# Tuning a minibinder against an RsbRD N-terminal domain

The target is an Acidobacteriota protein annotated as containing an RsbT co-antagonist RsbRD N-terminal domain: MLSDRLVRMIEHHADELTRALVEDLQSNPRTAAYHKFSRDAIHLRTYNVYKDLGLWLNSKAEEDIEARYTELGKQRQNEGVPLSEVVYALTLTKYHLRDYIRVAGLVDSAIDLYQALDLQRLLGQFFDKAVYYTVRAYERAARLQTTASATQ

The starting design is a 70-residue minibinder: DLFSPEVERRFRRILREGKPYLRALSPKRQRIFLYRYAFFVLLDYDDPSDEEIAEFLDALFEVFDEVINR

Co-folded model of the target and the binder:
């Protein structure tokens, strides 16, 4: 069962989490392509994962995740972001969330422990799907480019 | 086994360093400490099963009782 308290706390602090992620993306050598984007552009792109976390985990179907991350992959590919870096950006998004959860201090019982670990499991499943659809979008774009080149 | 020798050694060191404080806690506060410590460690594992979590807790509580309450 999902921890409503922890999810709501994350959503309430979405701006703080997003600012930390933006700082990391703009300084991390594994996300060099992100260094050229403005802080506001990165913030706009990443904020709603944290702000609407409960919606993504409880209400959104896989088709919604597919649509979001297929579009994300198309956009990052068009912007020339290497696939490895967009995958790492998704990983950092998850790690900042995990680090926040670790120190949130909402585990006072066995029930709290199992609920918090279940949240981590659901987050892992969500981000695994996000990575899958992002990578698939890059692969599809590469195929289309190869086909277009071959017809010229 | 999630309660590896390395995890056990680190936990025993923490318990020894904090022994006066931990021993002074009520049994309820000691249990809260144990659950928070377990969460802190288990968060780094990939999708531990309910059985693995329970075994980790049993081992953690056993060591705590040995070091702090004996």
């Amino acid at each position: 069962m999902l921890s409503d308290r922890l999810v709501r706390m994350i959503e309430h602090h979405a701006d703080e989490l997003t600012r930390a992620l933006v700082e990391d993306l703009q300084s991390n050598p594994r996300t060099a392509a992100y260094h050229k984007f403005s802080r506001d552009a990165i913030h706009l792109r990443t904020y709603n994962v944290y702000k609407d976390l409960g919606l993504w985990l409880n209400s959104k179907a896989e088709e919604d995740i597919e649509a979001r991350y297929t579009e994300l992959g198309k956009q990052r590919q068009n912007e020339g972001v290497p696939l490895s870096e967009v995958v790492y950006a998704l990983t950092l998004t998850k790690y900042h969330l995990r680090d926040y959860i670790r120190v949130a201090g909402l585990v006072d019982s066995a029930i709290d422990l199992y609920q918090a670990l279940d949240l981590q499991r659901l987050l892992g499943q969500f981000f695994d799907k996000a990575v899958y659809y992002t990578v698939r979008a890059y692969e599809r774009a590469a195929r289309l480019q190869t086909t277009a080149s071959a017809t010229q | 086994d999630l309660f590896s020798p390395e995890v056990e050694r680190r936990f025993r060191r923490i318990l020894r360093e904090g022994k006066p404080y931990l021993r002074a806690l009520s049994p309820k506060r000691q249990r809260i400490f144990l659950y928070r410590y377990a969460f802190f460690v288990l968060l780094d594992y990939d999708d531990p099963s309910d059985e693995e979590i329970a075994e980790f807790l049993d081992a953690l509580f056993e060591v705590f009782d040995e070091v702090i309450n004996r």

The site on the target consists of two helical stretches and the loop between them. The first stretch presents R98, I101 and R102, and the loop G105, V107, D108 and S109. The second presents the largely nonpolar A110, L113, Y114, A116 and L117, followed by Q120 and R121. The binder meets this surface mainly with its second and third helices.

All structures here are predictions, and every change in binding comes from a computer model's assessment of them, not from measurement.

## 1. What do R36P and L57K do together?

The binder's R36 forms a salt bridge with target D108 and hydrogen bonds to the backbone of G105 and V107. Its L57 rests against target L113.

The design scores far below the start, and no reliable bound arrangement emerges. Proline cannot make arginine's bonds and tends to disrupt helices, while lysine brings charge to a nonpolar contact. Either could be responsible.

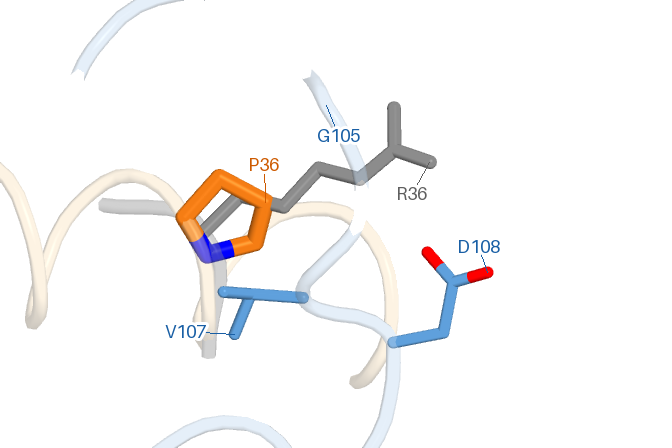
R36P is overlaid on the earlier design's pose near G105, V107 and D108, with the old side chain gray, the new one orange and target residues blue. In every panel, a dashed line is a polar contact in that particular model; the text counts only contacts that most of the models share.

## 2. How does F40Y fare alongside L57E?

The binder's F40 lies against target R102 and hydrogen bonds to it through its own backbone. L57 touches target L113.

This pair also lands far below the start, with no dependable placement. Both designs that put a charge at 57 have fared badly, which suggests a nonpolar preference, but neither tests it alone.

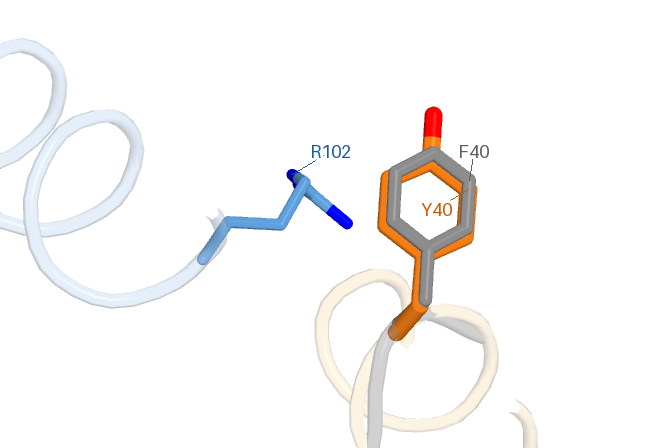
F40Y is overlaid on the earlier design's pose beside target R102.

## 3. Can threonine stand in for R36?

R36T alone replaces the arginine that reaches target G105, V107 and D108.

The result is far below the start, and the model cannot settle on a complex. Like proline, threonine is short and uncharged, so the loop probably needs arginine's reach and positive charge.

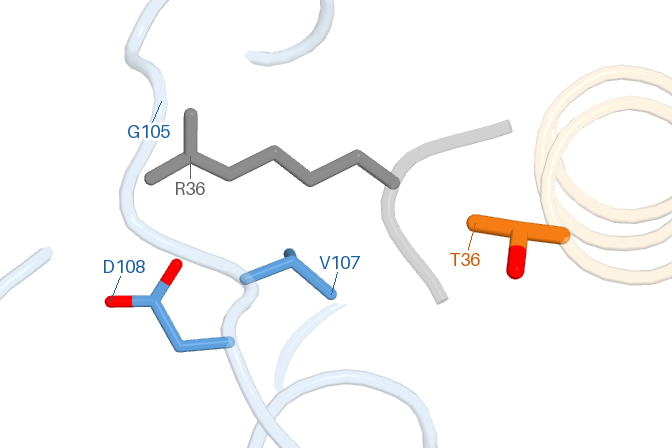
R36T is overlaid on the earlier design's pose near target G105, V107 and D108.

## 4. What happens with A54V?

A54, on the binder's third helix, only grazes target Y114.

With valine, the design scores below the start. V54 still just brushes Y114, and the binder's D50 loses its contact with that ring. The branched side chain may disturb the local fit while adding nothing useful.

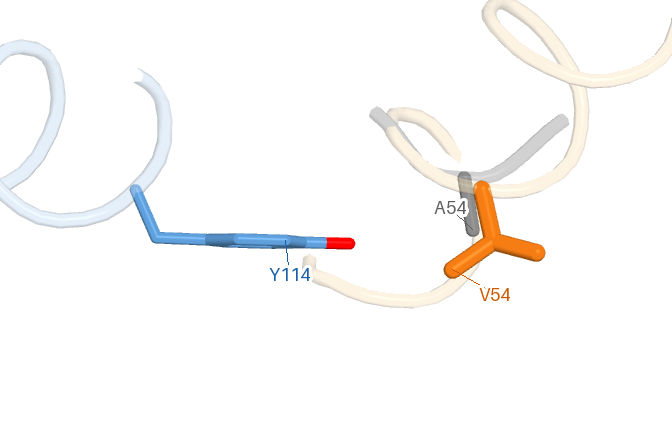
A54V is shown beside target Y114.

## 5. Is I32L a fair swap?

The binder's I32 sits against D108 in the target's loop. Leucine has the same atoms, branched differently.

The score falls far below the start, and the binding position becomes uncertain. Isoleucine's exact shape may matter, though its modest contact does not explain so large a drop.

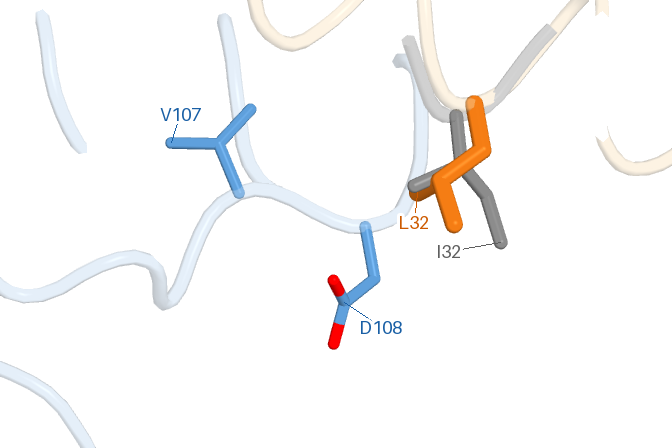
I32L is shown near target V107 and D108.

## 6. What does I53V change?

This mutation removes one carbon from a binder side chain that nestles against target Y114 and L117.

It scores about level with the start. V53 reaches the same partners, so that carbon appears dispensable. With nothing gained, I53 stays.

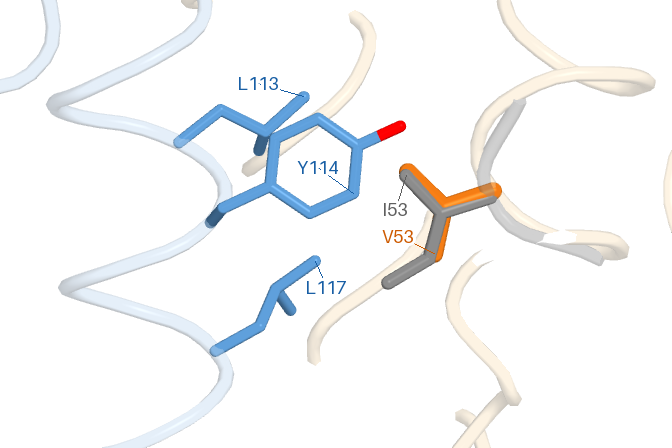
I53V is shown with target L113, Y114 and L117.

## 7. What comes of R13E with F40Q?

R13, on the binder's first helix, has no consistent contact with the target. F40 leans on target R102 and bonds to it through its backbone.

The pair scores above the start and becomes the best design so far, so both mutations carry forward. Q40 keeps the backbone bond and adds hydrogen bonds to R102's side chain and backbone, although binder R36 loses its bond to G105 and binder F39 its contact with L117. Glutamine's amide can both donate and accept, making it the likelier contributor. E13 makes no regular target contact, but its effect is not separated out.

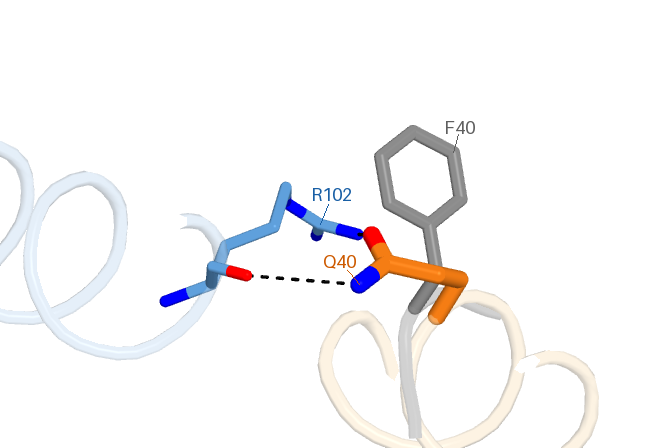
F40Q is shown beside target R102.

## 8. What about I32Y and D50W?

The binder's I32 touches target D108, and its D50 touches target Y114. Both become large aromatics.

The design comes in far below the best design so far, without a trustworthy bound structure. Crowding at either position is plausible, and neither replacement for I32 has yielded a convincing complex.

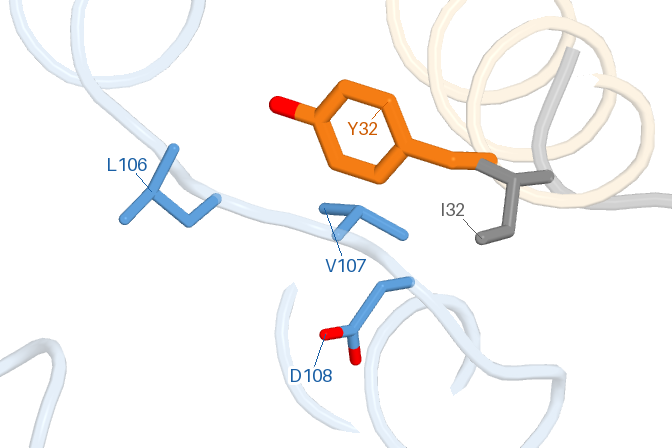
I32Y is shown near target L106, V107 and D108.

## 9. How does L43E play out?

The binder's L43 lies against target R98, R102 and Q120. Glutamate introduces a negative charge there.

The score is essentially unchanged. E43 forms salt bridges with both arginines and a hydrogen bond to Q120, and binder D44 now pairs with R98 too. However, Q40 loses its hydrogen bonds to R102, so the gains and losses may cancel. L43 remains.

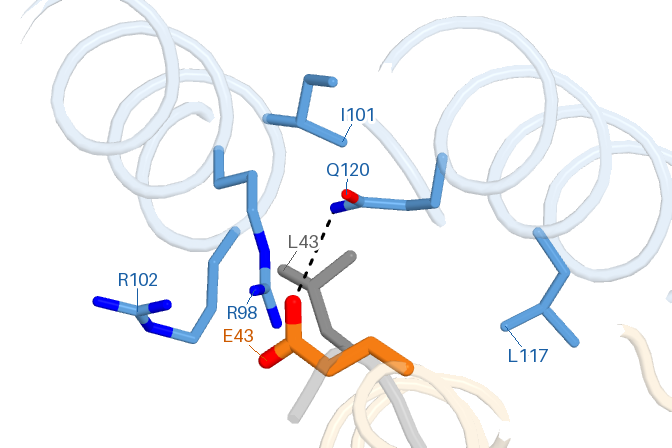
L43E is shown among target R98, I101, R102, L117 and Q120.

## 10. What if F39Y joins L43E?

The binder's F39 sits among target I101, R102, V107, L113 and A116, next to L43 and its contacts with R98, R102 and Q120.

Again the design roughly ties the best design so far, and neither mutation is kept. Y39 retains the ring's contacts, also reaches L117 and hydrogen bonds to Q120. E43 pairs with the arginines while Q40 again loses its bonds. Since L43E alone is neutral, the added hydroxyl seems tolerated but brings no clear benefit.

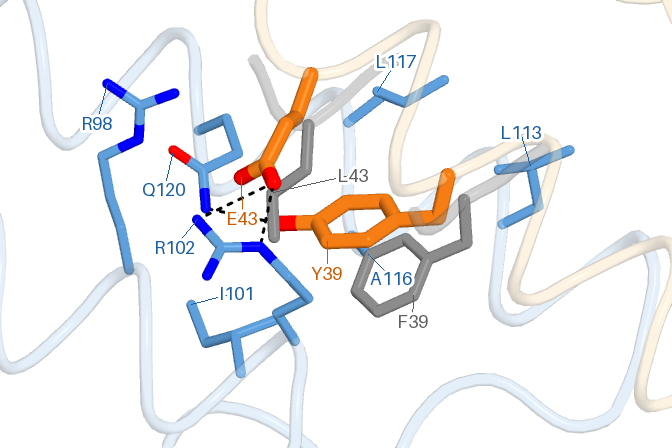
F39Y and L43E are shown with target R98, I101, R102, L113, A116, L117 and Q120.

## 11. Can Y35M and F39M replace two rings?

The binder's Y35 covers target S109 and A110, while F39 contacts I101, R102, V107, L113 and A116.

The double mutant scores far below the best design so far. M35 keeps its partners, but M39 loses I101 and A116. A flexible chain probably fills that space less well than a ring, though Y35M may share the blame.

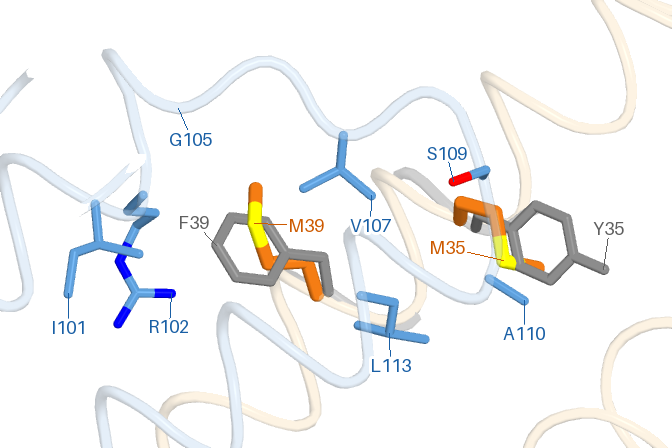
F39M and Y35M are shown with target I101, R102, G105, V107, S109, A110 and L113.

## 12. Where do L43W and I53L lead?

The binder's L43 touches target R98, R102 and Q120, and its I53 touches Y114 and L117.

Together the mutations score far below the best design so far. W43 adds contact with I101 and a bond from its backbone to Q120, and L53 keeps the same partners. Meanwhile binder F39 trades I101 for L117, and Q40 loses its packing and backbone bond with R102. Tryptophan may crowd its neighbors, but I53L is never tested alone.

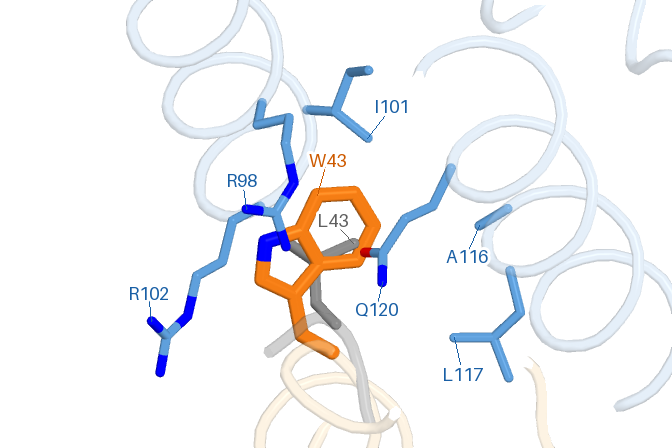
L43W is shown among target R98, I101, R102, A116, L117 and Q120.

## 13. And L43Y on its own?

Tyrosine now replaces the binder leucine that faces target R98, R102 and Q120.

This design scores above the best design so far and takes its place. Y43 keeps those partners, adds I101, hydrogen bonds to R98's backbone and bonds to Q120 through its own backbone. Binder F39 again trades I101 for L117. Tyrosine probably suits the spot because it adds packing and a hydroxyl while preserving Q40's hold on R102, which weakens in the glutamate and tryptophan designs.

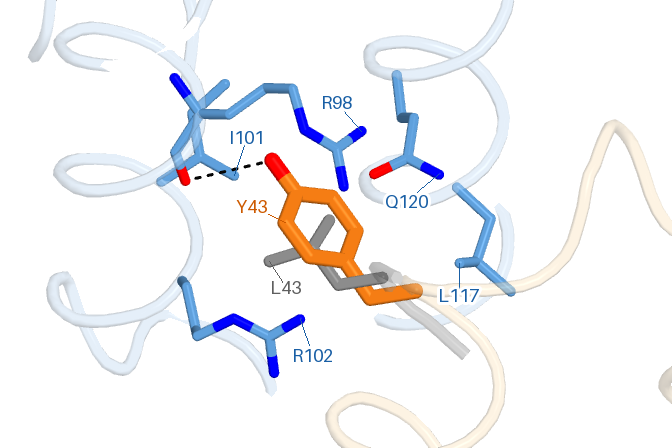
L43Y is shown among target R98, I101, R102, L117 and Q120.

## 14. What is the effect of Y43L with D44G?

The first mutation reverts the binder tyrosine that contacts target R98, I101, R102 and Q120. The second replaces D44, which forms a salt bridge with R102.

The score drops below the best design so far. L43 touches only R98 and Q120, G44 makes no lasting contact, and Q40 loses part of its bonding to R102. The reversion undoes a gain, so the cost of D44G itself is unclear.

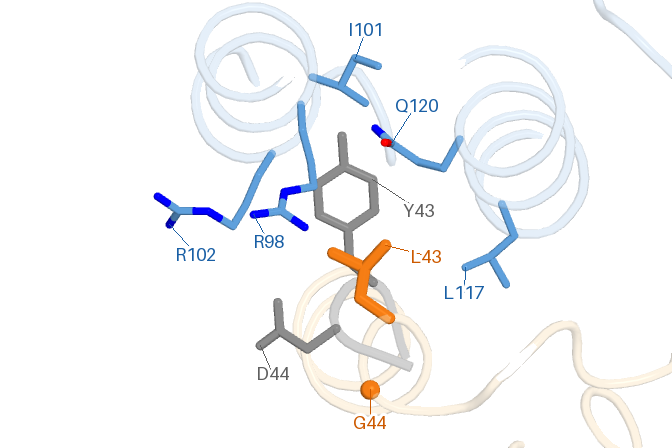
Y43L and D44G are shown with target R98, I101, R102, L117 and Q120.

## 15. Does A59G matter?

A59 lies on the binder's third helix, with no persistent target contact.

The design scores on a par with the best design so far, and A59 stays. G59 does not engage the target either. Glycine generally destabilizes helices, but no penalty is evident here.

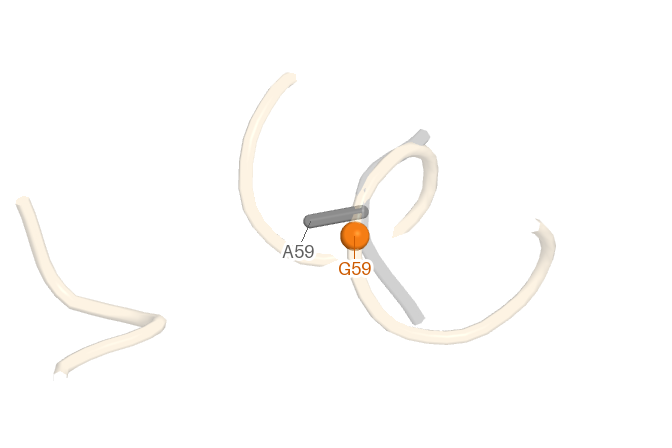
A59G is shown with no target residue close enough to draw.

## 16. How does Q40T compare?

The binder's Q40 hydrogen bonds to both the side chain and backbone of target R102.

Threonine scores below the best design so far. T40 hardly reaches R102, and the hydrogen bonds disappear. Polarity alone seems insufficient without glutamine's length.

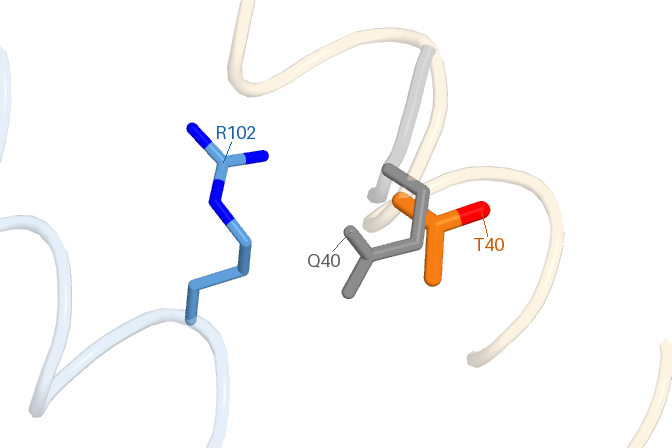
Q40T is shown beside target R102.

## 17. What does F39L do?

The binder's F39 now contacts target R102, V107, L113, A116 and L117. Leucine is also nonpolar, but smaller.

The design ends up far below the best design so far. L39 loses R102, Q40 gives up some of its bonds to that arginine, and Y43 loses its bond to R98's backbone. Taken with the tyrosine and methionine designs, this suggests that a ring at 39 both fills the site and steadies its neighbors.

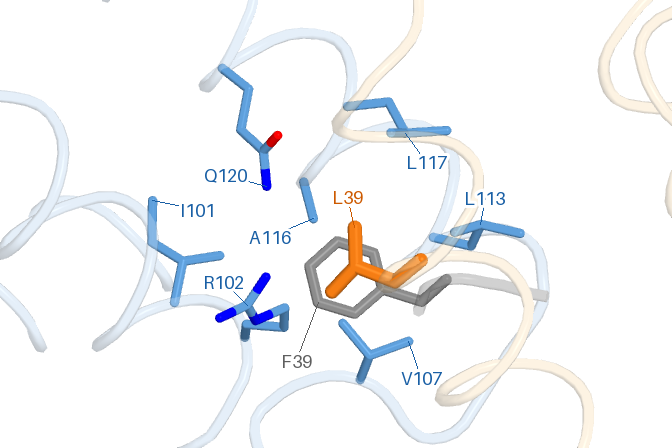
F39L is shown among target I101, R102, V107, L113, A116, L117 and Q120.

## 18. What follows from G18N?

G18 sits in the binder's first helix and has no regular contact with the target.

With asparagine, the design scores above the best design so far, and the mutation is kept. N18 also stays clear of the target, so contacts do not explain the gain. Replacing a flexible glycine might steady the binder's fold.

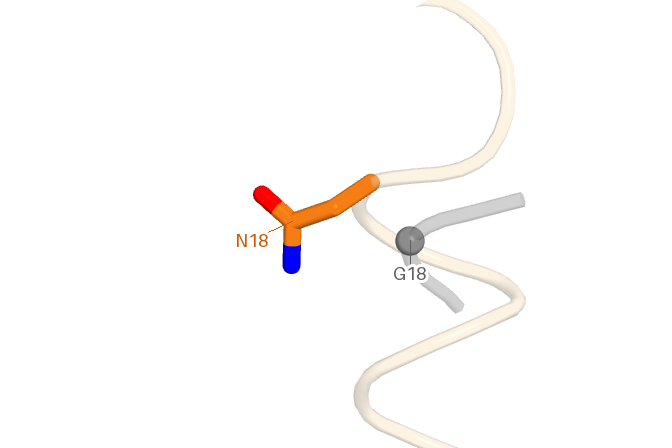
G18N is shown with no target residue close enough to draw.

## What this target wants from a binder

The best design overall carries R13E, G18N, F40Q and L43Y, and scores far above the start: DLFSPEVERRFREILRENKPYLRALSPKRQRIFLYRYAFQVLYDYDDPSDEEIAEFLDALFEVFDEVINR

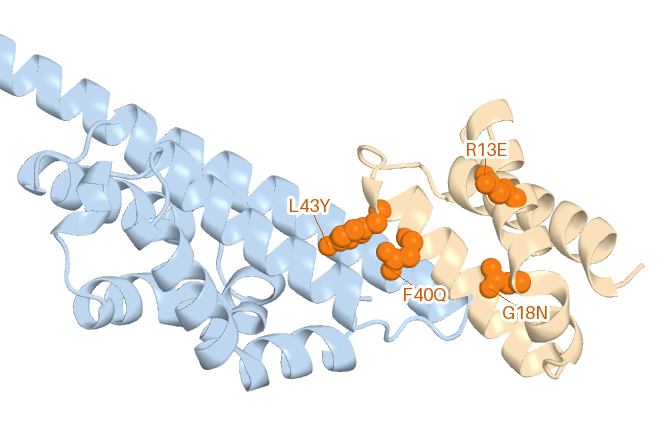
The final complex shows the target in pale blue and the binder in pale orange, with side chains that differ from the start as orange spheres.

The predictions favor an interface carried by the binder's second helix. Position 39 wants an aromatic ring against target V107, L113, A116 and L117, with phenylalanine retained and tyrosine apparently tolerated. At the target's loop, the model prefers isoleucine at 32 and arginine at 36, bonding to D108 and the backbone.

Around target R98, R102 and Q120, it favors glutamine at 40 and tyrosine at 43, which together supply reach, hydrogen bonds and packing. Y35, L42, D44 and L57 also contact the target, but none is tested alone. On the third helix, isoleucine or valine serves at 53, and alanine is preferred to valine at 54.

The predictions argue against shortening 36 or 40, removing the ring at 39 and replacing I32. Tryptophan at 43 and charge at 57 look risky, though the evidence comes only from paired mutations. New salt bridges offer no predicted gain here when they come at the expense of Q40's bonds to R102.